Q: The target is the glycan binding protein Y3-like domain-containing protein from Mycena.

Target sequence: MLSTSLLRLGALAVLIAPTFGQSVTCISSGVTGDCSAFTTTFCSSSISVLWAQIAIGNSISACFATGVENLKCDLTAINTRDNGDTSPPSIPNCESLLSTVAAECPMGGSGVVAGEYTFTADPNSGVCHGPLGD

Starting minibinder: GKLSKKEVEELRENQGNLEKLGGIIAIVDPEKKIKIEIFQWRSLKTGEKFIIIVVKDENGEVLEVYKLDGLSLEPAAEVVKEVLEQ

Backbone model:
């Protein structure tokens, strides 16, 4: 009965699909490690409050101890926008790109949607540094 | 609040009595040539939980240190904002 003019179900998806400009680049040498456990914490719980402080050229990073001796994970968000926009990065892009990097890049890598923030995940030797170095 | 030089020295001497509670968050501003590191800690002596914020120059030298009660990042974000606006 209700008209064909509203075959729109009111469930019109307001989903913003990932852009086609997405790319992932793996590092081809270095330390092998699994940083997948830290991607959600980095993107949504550890840094979301602090993202308003990212400006052009700024980065935010986090170091996570893996529980494996001499192995840490370094994750970053880098404002690589080419239009001067200092607003926060997309959390969905952060999650998607870092999940892909962790799954596909055993020695780490980076992911970017063209013209947006770049996200990196990198397993490295060493420990996460103490506050005053000594 | 911001620690005095004496309080920074006391923290340095006692950091072996602190337990790291999570990852270390770093914010880099290349134009201002500073790095801001945020640490969430627990005192092994007292059980007190707190945040330490360290502002460093590009050579890694400590410029300022802040201590905030508790582990909430909202007050830490306010300190970071003020440091980046200097």
């Amino acid at each position: 009965m209700l008209s064909t003019s509203l075959l729109r179900l009111g469930a019109l998806a307001v989903l913003i699909a990932p852009t086609f400009g997405q790319s992932v680049t793996c590092i081809s040498s270095g330390v092998t490690g699994d940083c997948s456990a830290f991607t959600t914490t980095f993107c949504s719980s550890s840094i979301s409050v602090l993202w308003a402080q990212i400006a052009i050229g700024n980065s935010i990073s986090a170091c996570f101890a893996t529980g494996v001796e001499n192995l840490k994970c370094d994750l970053t968000a880098i404002n690589t926008r080419d239009n001067g926009d200092t607003s926060p990065p997309s959390i969905p892009n952060c999650e998607s790109l870092l999940s892909t990097v962790a799954a596909e890049c055993p020695m780490g890598g980076s992911g970017v949607v063209a013209g947006e923030y770049t996200f990196t995940a990198d397993p490295n030797s060493g420990v996460c540094h103490g506050p005053l170095g000594d | 609040g911001k620690l005095s030089k004496k309080e920074v020295e006391e923290l340095r001497e006692n950091q072996g009595n602190l337990e790291k509670l999570g990852g270390i968050i770093a914010i880099v501003d290349p134009e201002k040539k500073i790095k801001i590191e945020i640490f969430q800690w627990r005192s092994l002596k007292t059980g007190e939980k707190f945040i330490i914020i360290v502002v460093k120059d590009e050579n890694g030298e400590v410029l300022e240190v802040y201590k905030l009660d508790g582990l909430s990042l909202e007050p830490a974000a306010e300190v970071v904002k003020e440091v980046l606006e200097q």

A: All structures and changes in binding here are predictions from a computational model that scores interfaces, not measurements.

Q: What does the binder replacement W41Y, in strand 3, do?

A: The mutant is level with the start by the score, so the start remains the running best. Tyrosine rests against target P131 as tryptophan does, suggesting that either ring can cover this proline.

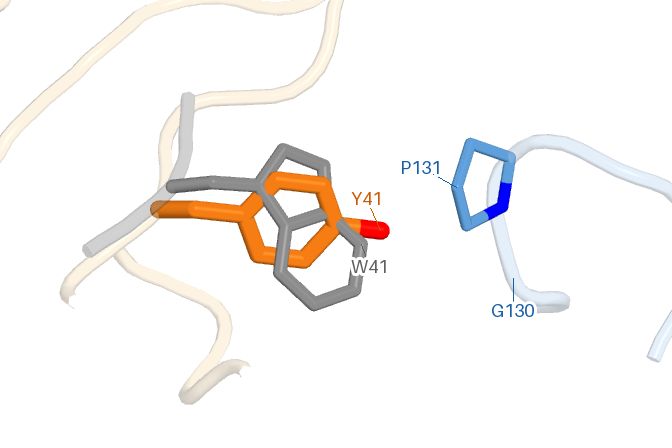
W41Y near target G130 and P131, with the old side chain gray, the new one orange and target residues blue. These views use one predicted model apiece and draw its polar contacts as dashes; some don't hold up in repeat predictions, and the text doesn't count them.

Q: And A77E, in the binder's helix 2?

A: It is inferior by the score. Alanine lies against target L50, whereas the mutant cannot be placed reliably. A longer, charged side chain probably suits that nonpolar patch poorly.

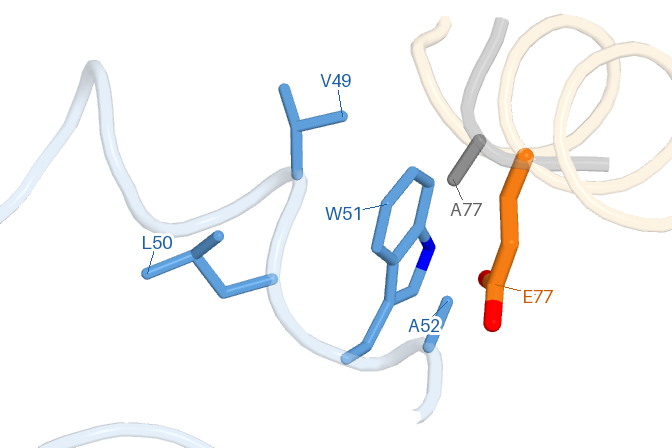
A77E beside target V49, L50, W51 and A52.

Q: How about Q15S in helix 1 with A26V in strand 2?

A: The score rates this pair inferior. In the running best, Q15 touches target L132 and hydrogen-bonds to its backbone, while A26 pairs backbone to backbone with target S61. Serine may be too short to reach, but the mutant's pose is uncertain and either replacement could be responsible.

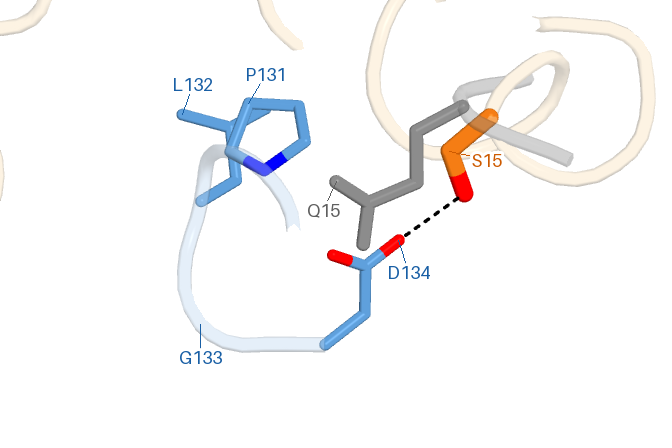
Q15S near target P131, L132, G133 and D134.

Q: What about L84A, late in helix 2?

A: It is far inferior, with no dependable pose. L84 has no lasting contact with the target, so the interface doesn't explain this. The leucine may support the binder's own fold.

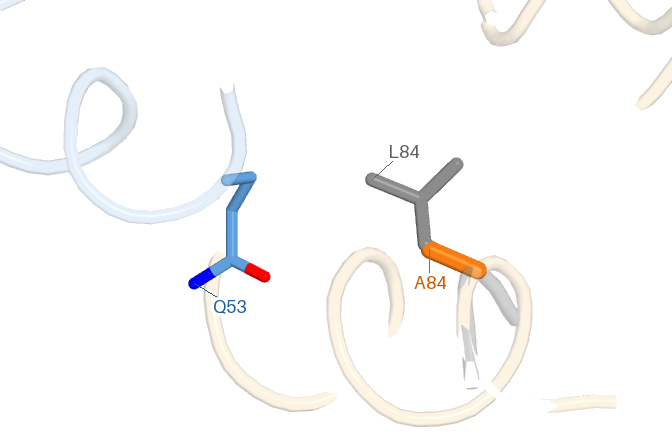
L84A overlaid on the earlier design's pose, near target Q53.

Q: And R12N in helix 1 with I27S in strand 2?

A: This mutant is far inferior by the score, and its placement is unclear. In the running best, R12 contacts target L132 and hydrogen-bonds to its backbone, and I27 lies against target I60. Serine removes nonpolar surface and asparagine shortens the reach, but their effects can't be separated.

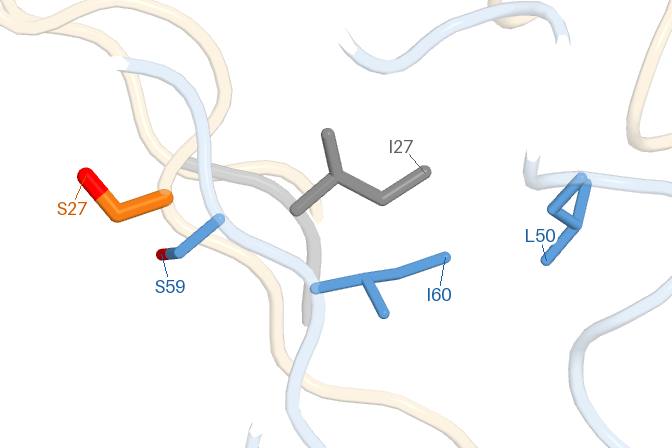
I27S overlaid on the earlier design's pose, with target L50, S59 and I60.

Q: What comes of K56Y in strand 4 with A76N in helix 2?

A: An inferior score. K56 only grazes target H129 and P131, and A76 only grazes target L50. Both replacements add bulk that might crowd these edges, though without a trustworthy pose that is a guess.

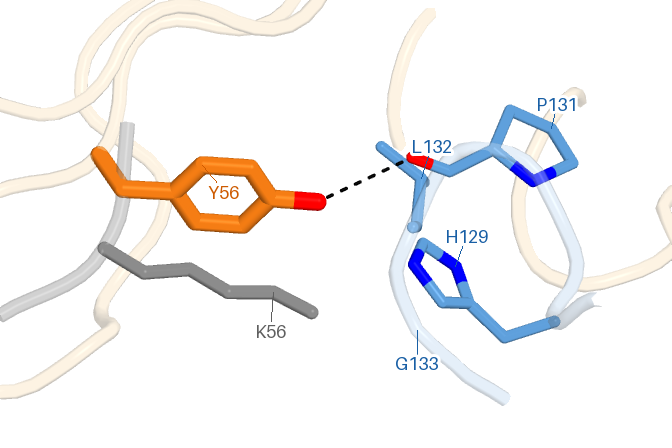
K56Y near target H129, P131, L132 and G133.

Q: How does A26S fare with F39H, in strand 3?

A: The mutant is superior by the score and becomes the running best. S26 keeps the backbone pairing with target S61. Where phenylalanine spans target H129, G130 and P131, histidine meets just P131, and binder L18 and I52 now reach that proline too. The smaller ring may let its neighbors close in, though serine could also contribute.

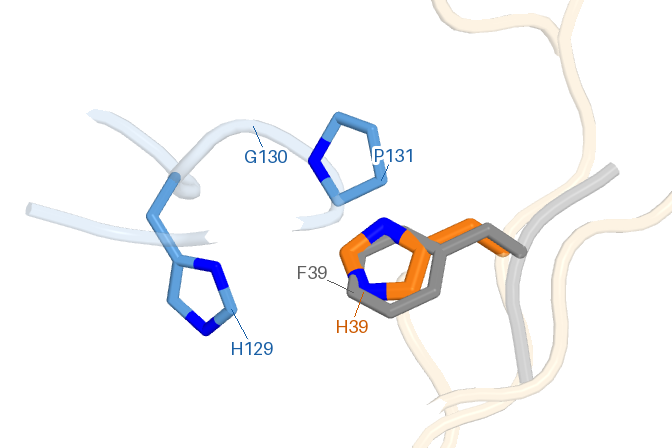
F39H beside target H129, G130 and P131.

Q: And L11R in helix 1 with I24K in strand 2?

A: That pair is inferior to the running best. Arginine gives up leucine's contact with target L132. Lysine keeps the backbone pairing with target C63 but loses isoleucine's contacts with target C128 and H129. Binder L18, K20 and V62 lose contacts too. Charged side chains seem poor substitutes in at least one of these nonpolar positions.

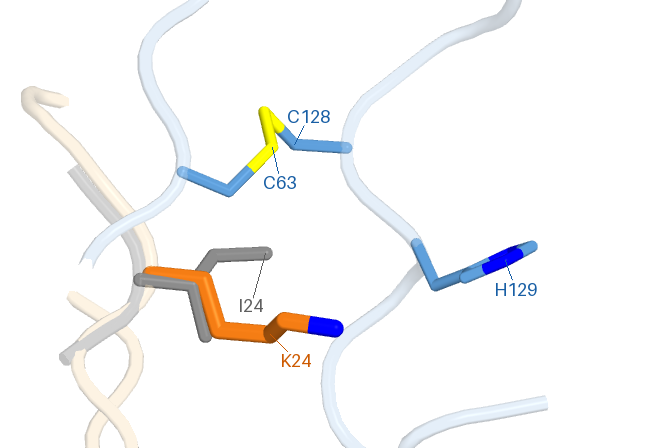
I24K with target C63, C128 and H129.

Q: What about G23P and P30K, in the loops flanking strand 2?

A: By the score this mutant is far superior, and both replacements join the running best. Glycine only skims target C63 and F64, whereas proline sits against F64. At position 30, proline's contact with target N58 becomes a hydrogen bond from lysine's backbone. Proline at 23 may stiffen the strand's entrance, while removing it at 30 frees a backbone NH. Neither is tested alone.

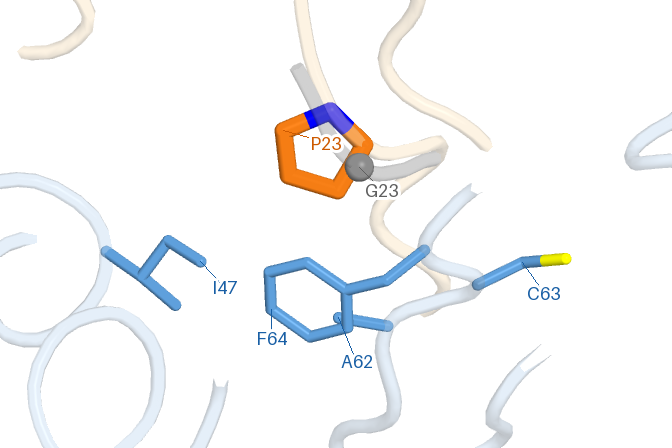
G23P near target I47, A62, C63 and F64.

Q: And S43N, in strand 3?

A: The score is essentially unchanged, and the running best stays. Neither side chain keeps a contact with the target, so this polar exchange probably matters little.

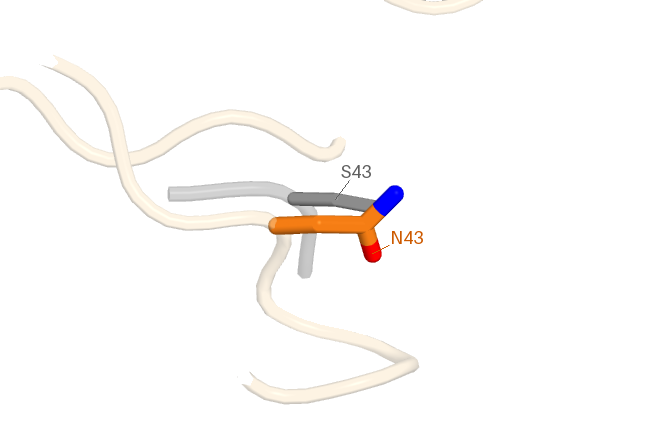
S43N, with no target residue close enough to be drawn.

Q: What happens with I27L and D29E, both in strand 2?

A: The result is far inferior, with no reliable pose. In the running best, I27 fits against target L50 and I60, and D29 brushes target N58. Leucine moves the branch point away from the backbone and glutamate adds length. Either could upset the fit, despite the similar chemistry.

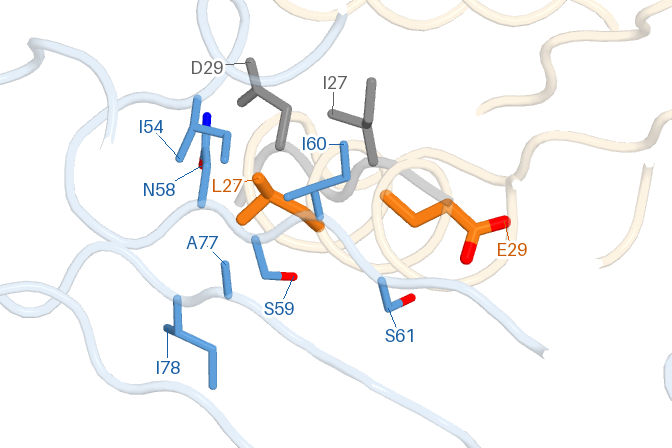
I27L and D29E overlaid on the earlier design's pose, with target residues including N58, S59, I60 and S61.

Q: And I27V with A77G?

A: This one roughly ties the running best and isn't kept. Valine preserves the contacts with target L50 and I60, perhaps because it branches next to the backbone like isoleucine. Glycine trades alanine's faint contacts with target L50 and Q53 for faint ones with V49 and W51. Nearby contacts shift, and binder D29 gains a hydrogen bond to target N58.

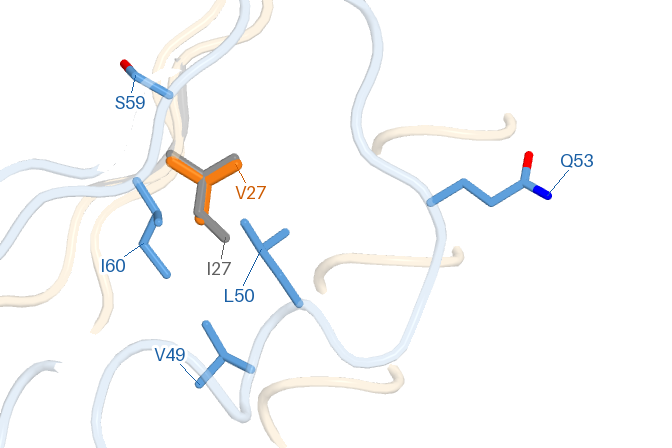
I27V with target V49, L50, Q53, S59 and I60.

Q: What does R12I do?

A: It scores about the same, so arginine stays. Isoleucine still touches target L132 but cannot make the side-chain hydrogen bond to its backbone, while binder H39 gains contact with target G130. That bond appears dispensable when nonpolar contact remains.

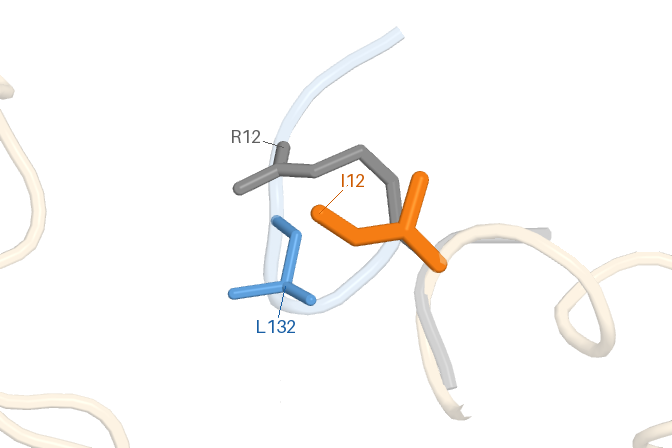
R12I beside target L132.

Q: How about Q15I with L73F, in helix 2?

A: Neither superior nor inferior, so the running best holds. Isoleucine keeps glutamine's contact with target P131 and reaches D134, but loses the contact and hydrogen bond with L132. Phenylalanine meets target S45 and V49 instead of leucine's partner S46. Gains and losses may cancel.

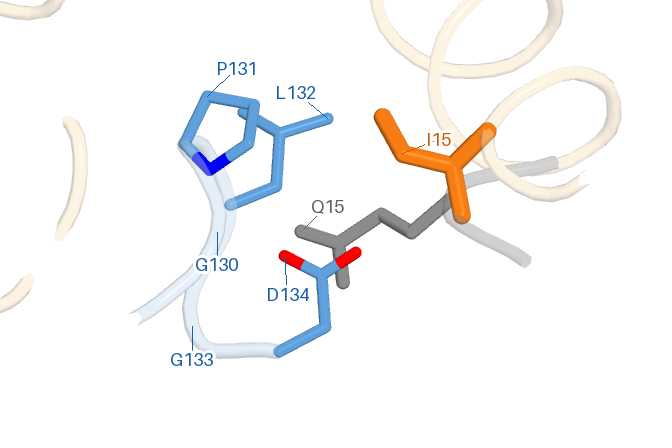
Q15I near target G130, P131, L132 and D134.

Q: And Q15F with V80H, in helix 2?

A: The score finds this mutant inferior. Phenylalanine lies against target G130 and P131, but both it and binder L11 lose touch with target L132. Histidine meets target L50 more fully than valine does, while binder I38 loses that contact. Uncovering L132 may be costly, though the histidine could equally be the cause.

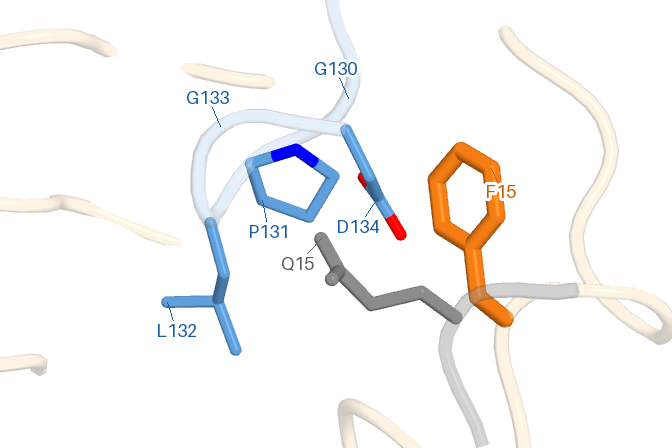
Q15F near target G130, P131, L132 and D134.

Q: What about E37Y, in strand 3, with A77L?

A: It is inferior by the score. Tyrosine loses glutamate's light contact with target H129 and P131. Leucine reaches target V49, L50 and A52, more than alanine does, and binder R12, D29 and K56 gain polar bonds. Yet binder Q15 lets go of target L132, and binder I38 of target L50. Bulk at 77 may shift the binder, but tyrosine's part is unknown.

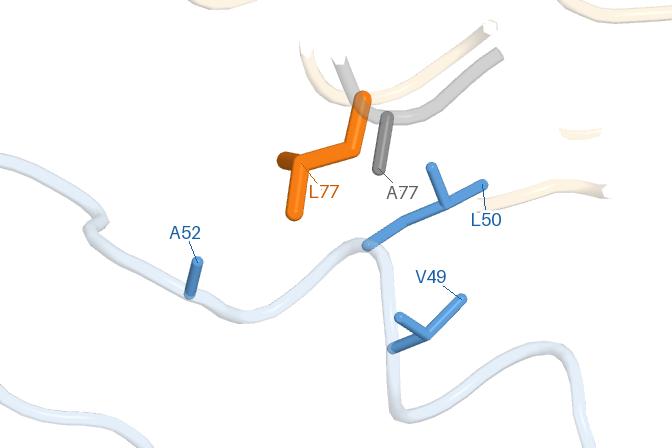
A77L with target V49, L50 and A52.

Q: And W41L?

A: This mutant is superior and becomes the running best. Tryptophan covers target G130 and P131, whereas leucine only brushes P131. Binder Q15 also loses contact with that proline, but binder E37 gains a hydrogen bond to target H129. Since tyrosine makes no difference in the starting design, dropping the ring altogether may be what lets the target's loop settle.

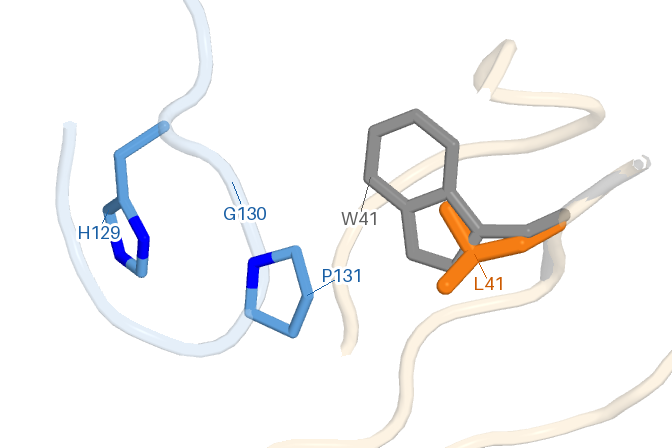
W41L near target H129, G130 and P131.

Q: Which design is best overall?

A: The one carrying G23P, A26S, P30K, F39H and W41L. It is far superior to the start by the score, and its interface is predicted with confidence.

Final sequence: GKLSKKEVEELRENQGNLEKLGPIISIVDKEKKIKIEIHQLRSLKTGEKFIIIVVKDENGEVLEVYKLDGLSLEPAAEVVKEVLEQ

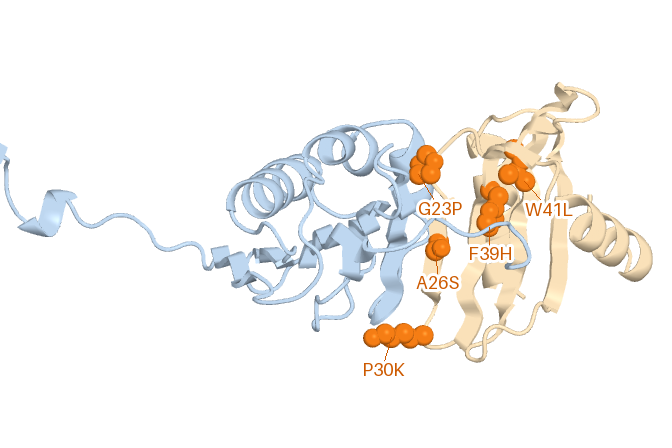
The final complex, with the target pale blue, the binder pale orange and side chains that differ from the start as orange spheres.

Q: What does this target want from a binder?

A: The predictions favor a strand whose positions 24, 26 and 28 pair backbone to backbone with target C63, S61 and S59. They favor proline at 23 against target F64, together with a backbone at 30 free to hydrogen-bond to target N58. Nonpolar binder I25, I27 and I38 cover the patch around target L50 and I60, with isoleucine or valine suiting 27 and a small residue suiting 77.

Along the target's C128 to L132 loop, they favor nonpolar contacts from binder L11, I24, I52, V54 and V62, moderately sized H39 and L41, and hydrogen bonds from Q15, K20 and E37.

They argue against charge at 77 and against trimming L84. More tentatively, since these come from paired replacements, they disfavor charge at 11 or 24, bulk at 77, and serine or leucine at 27.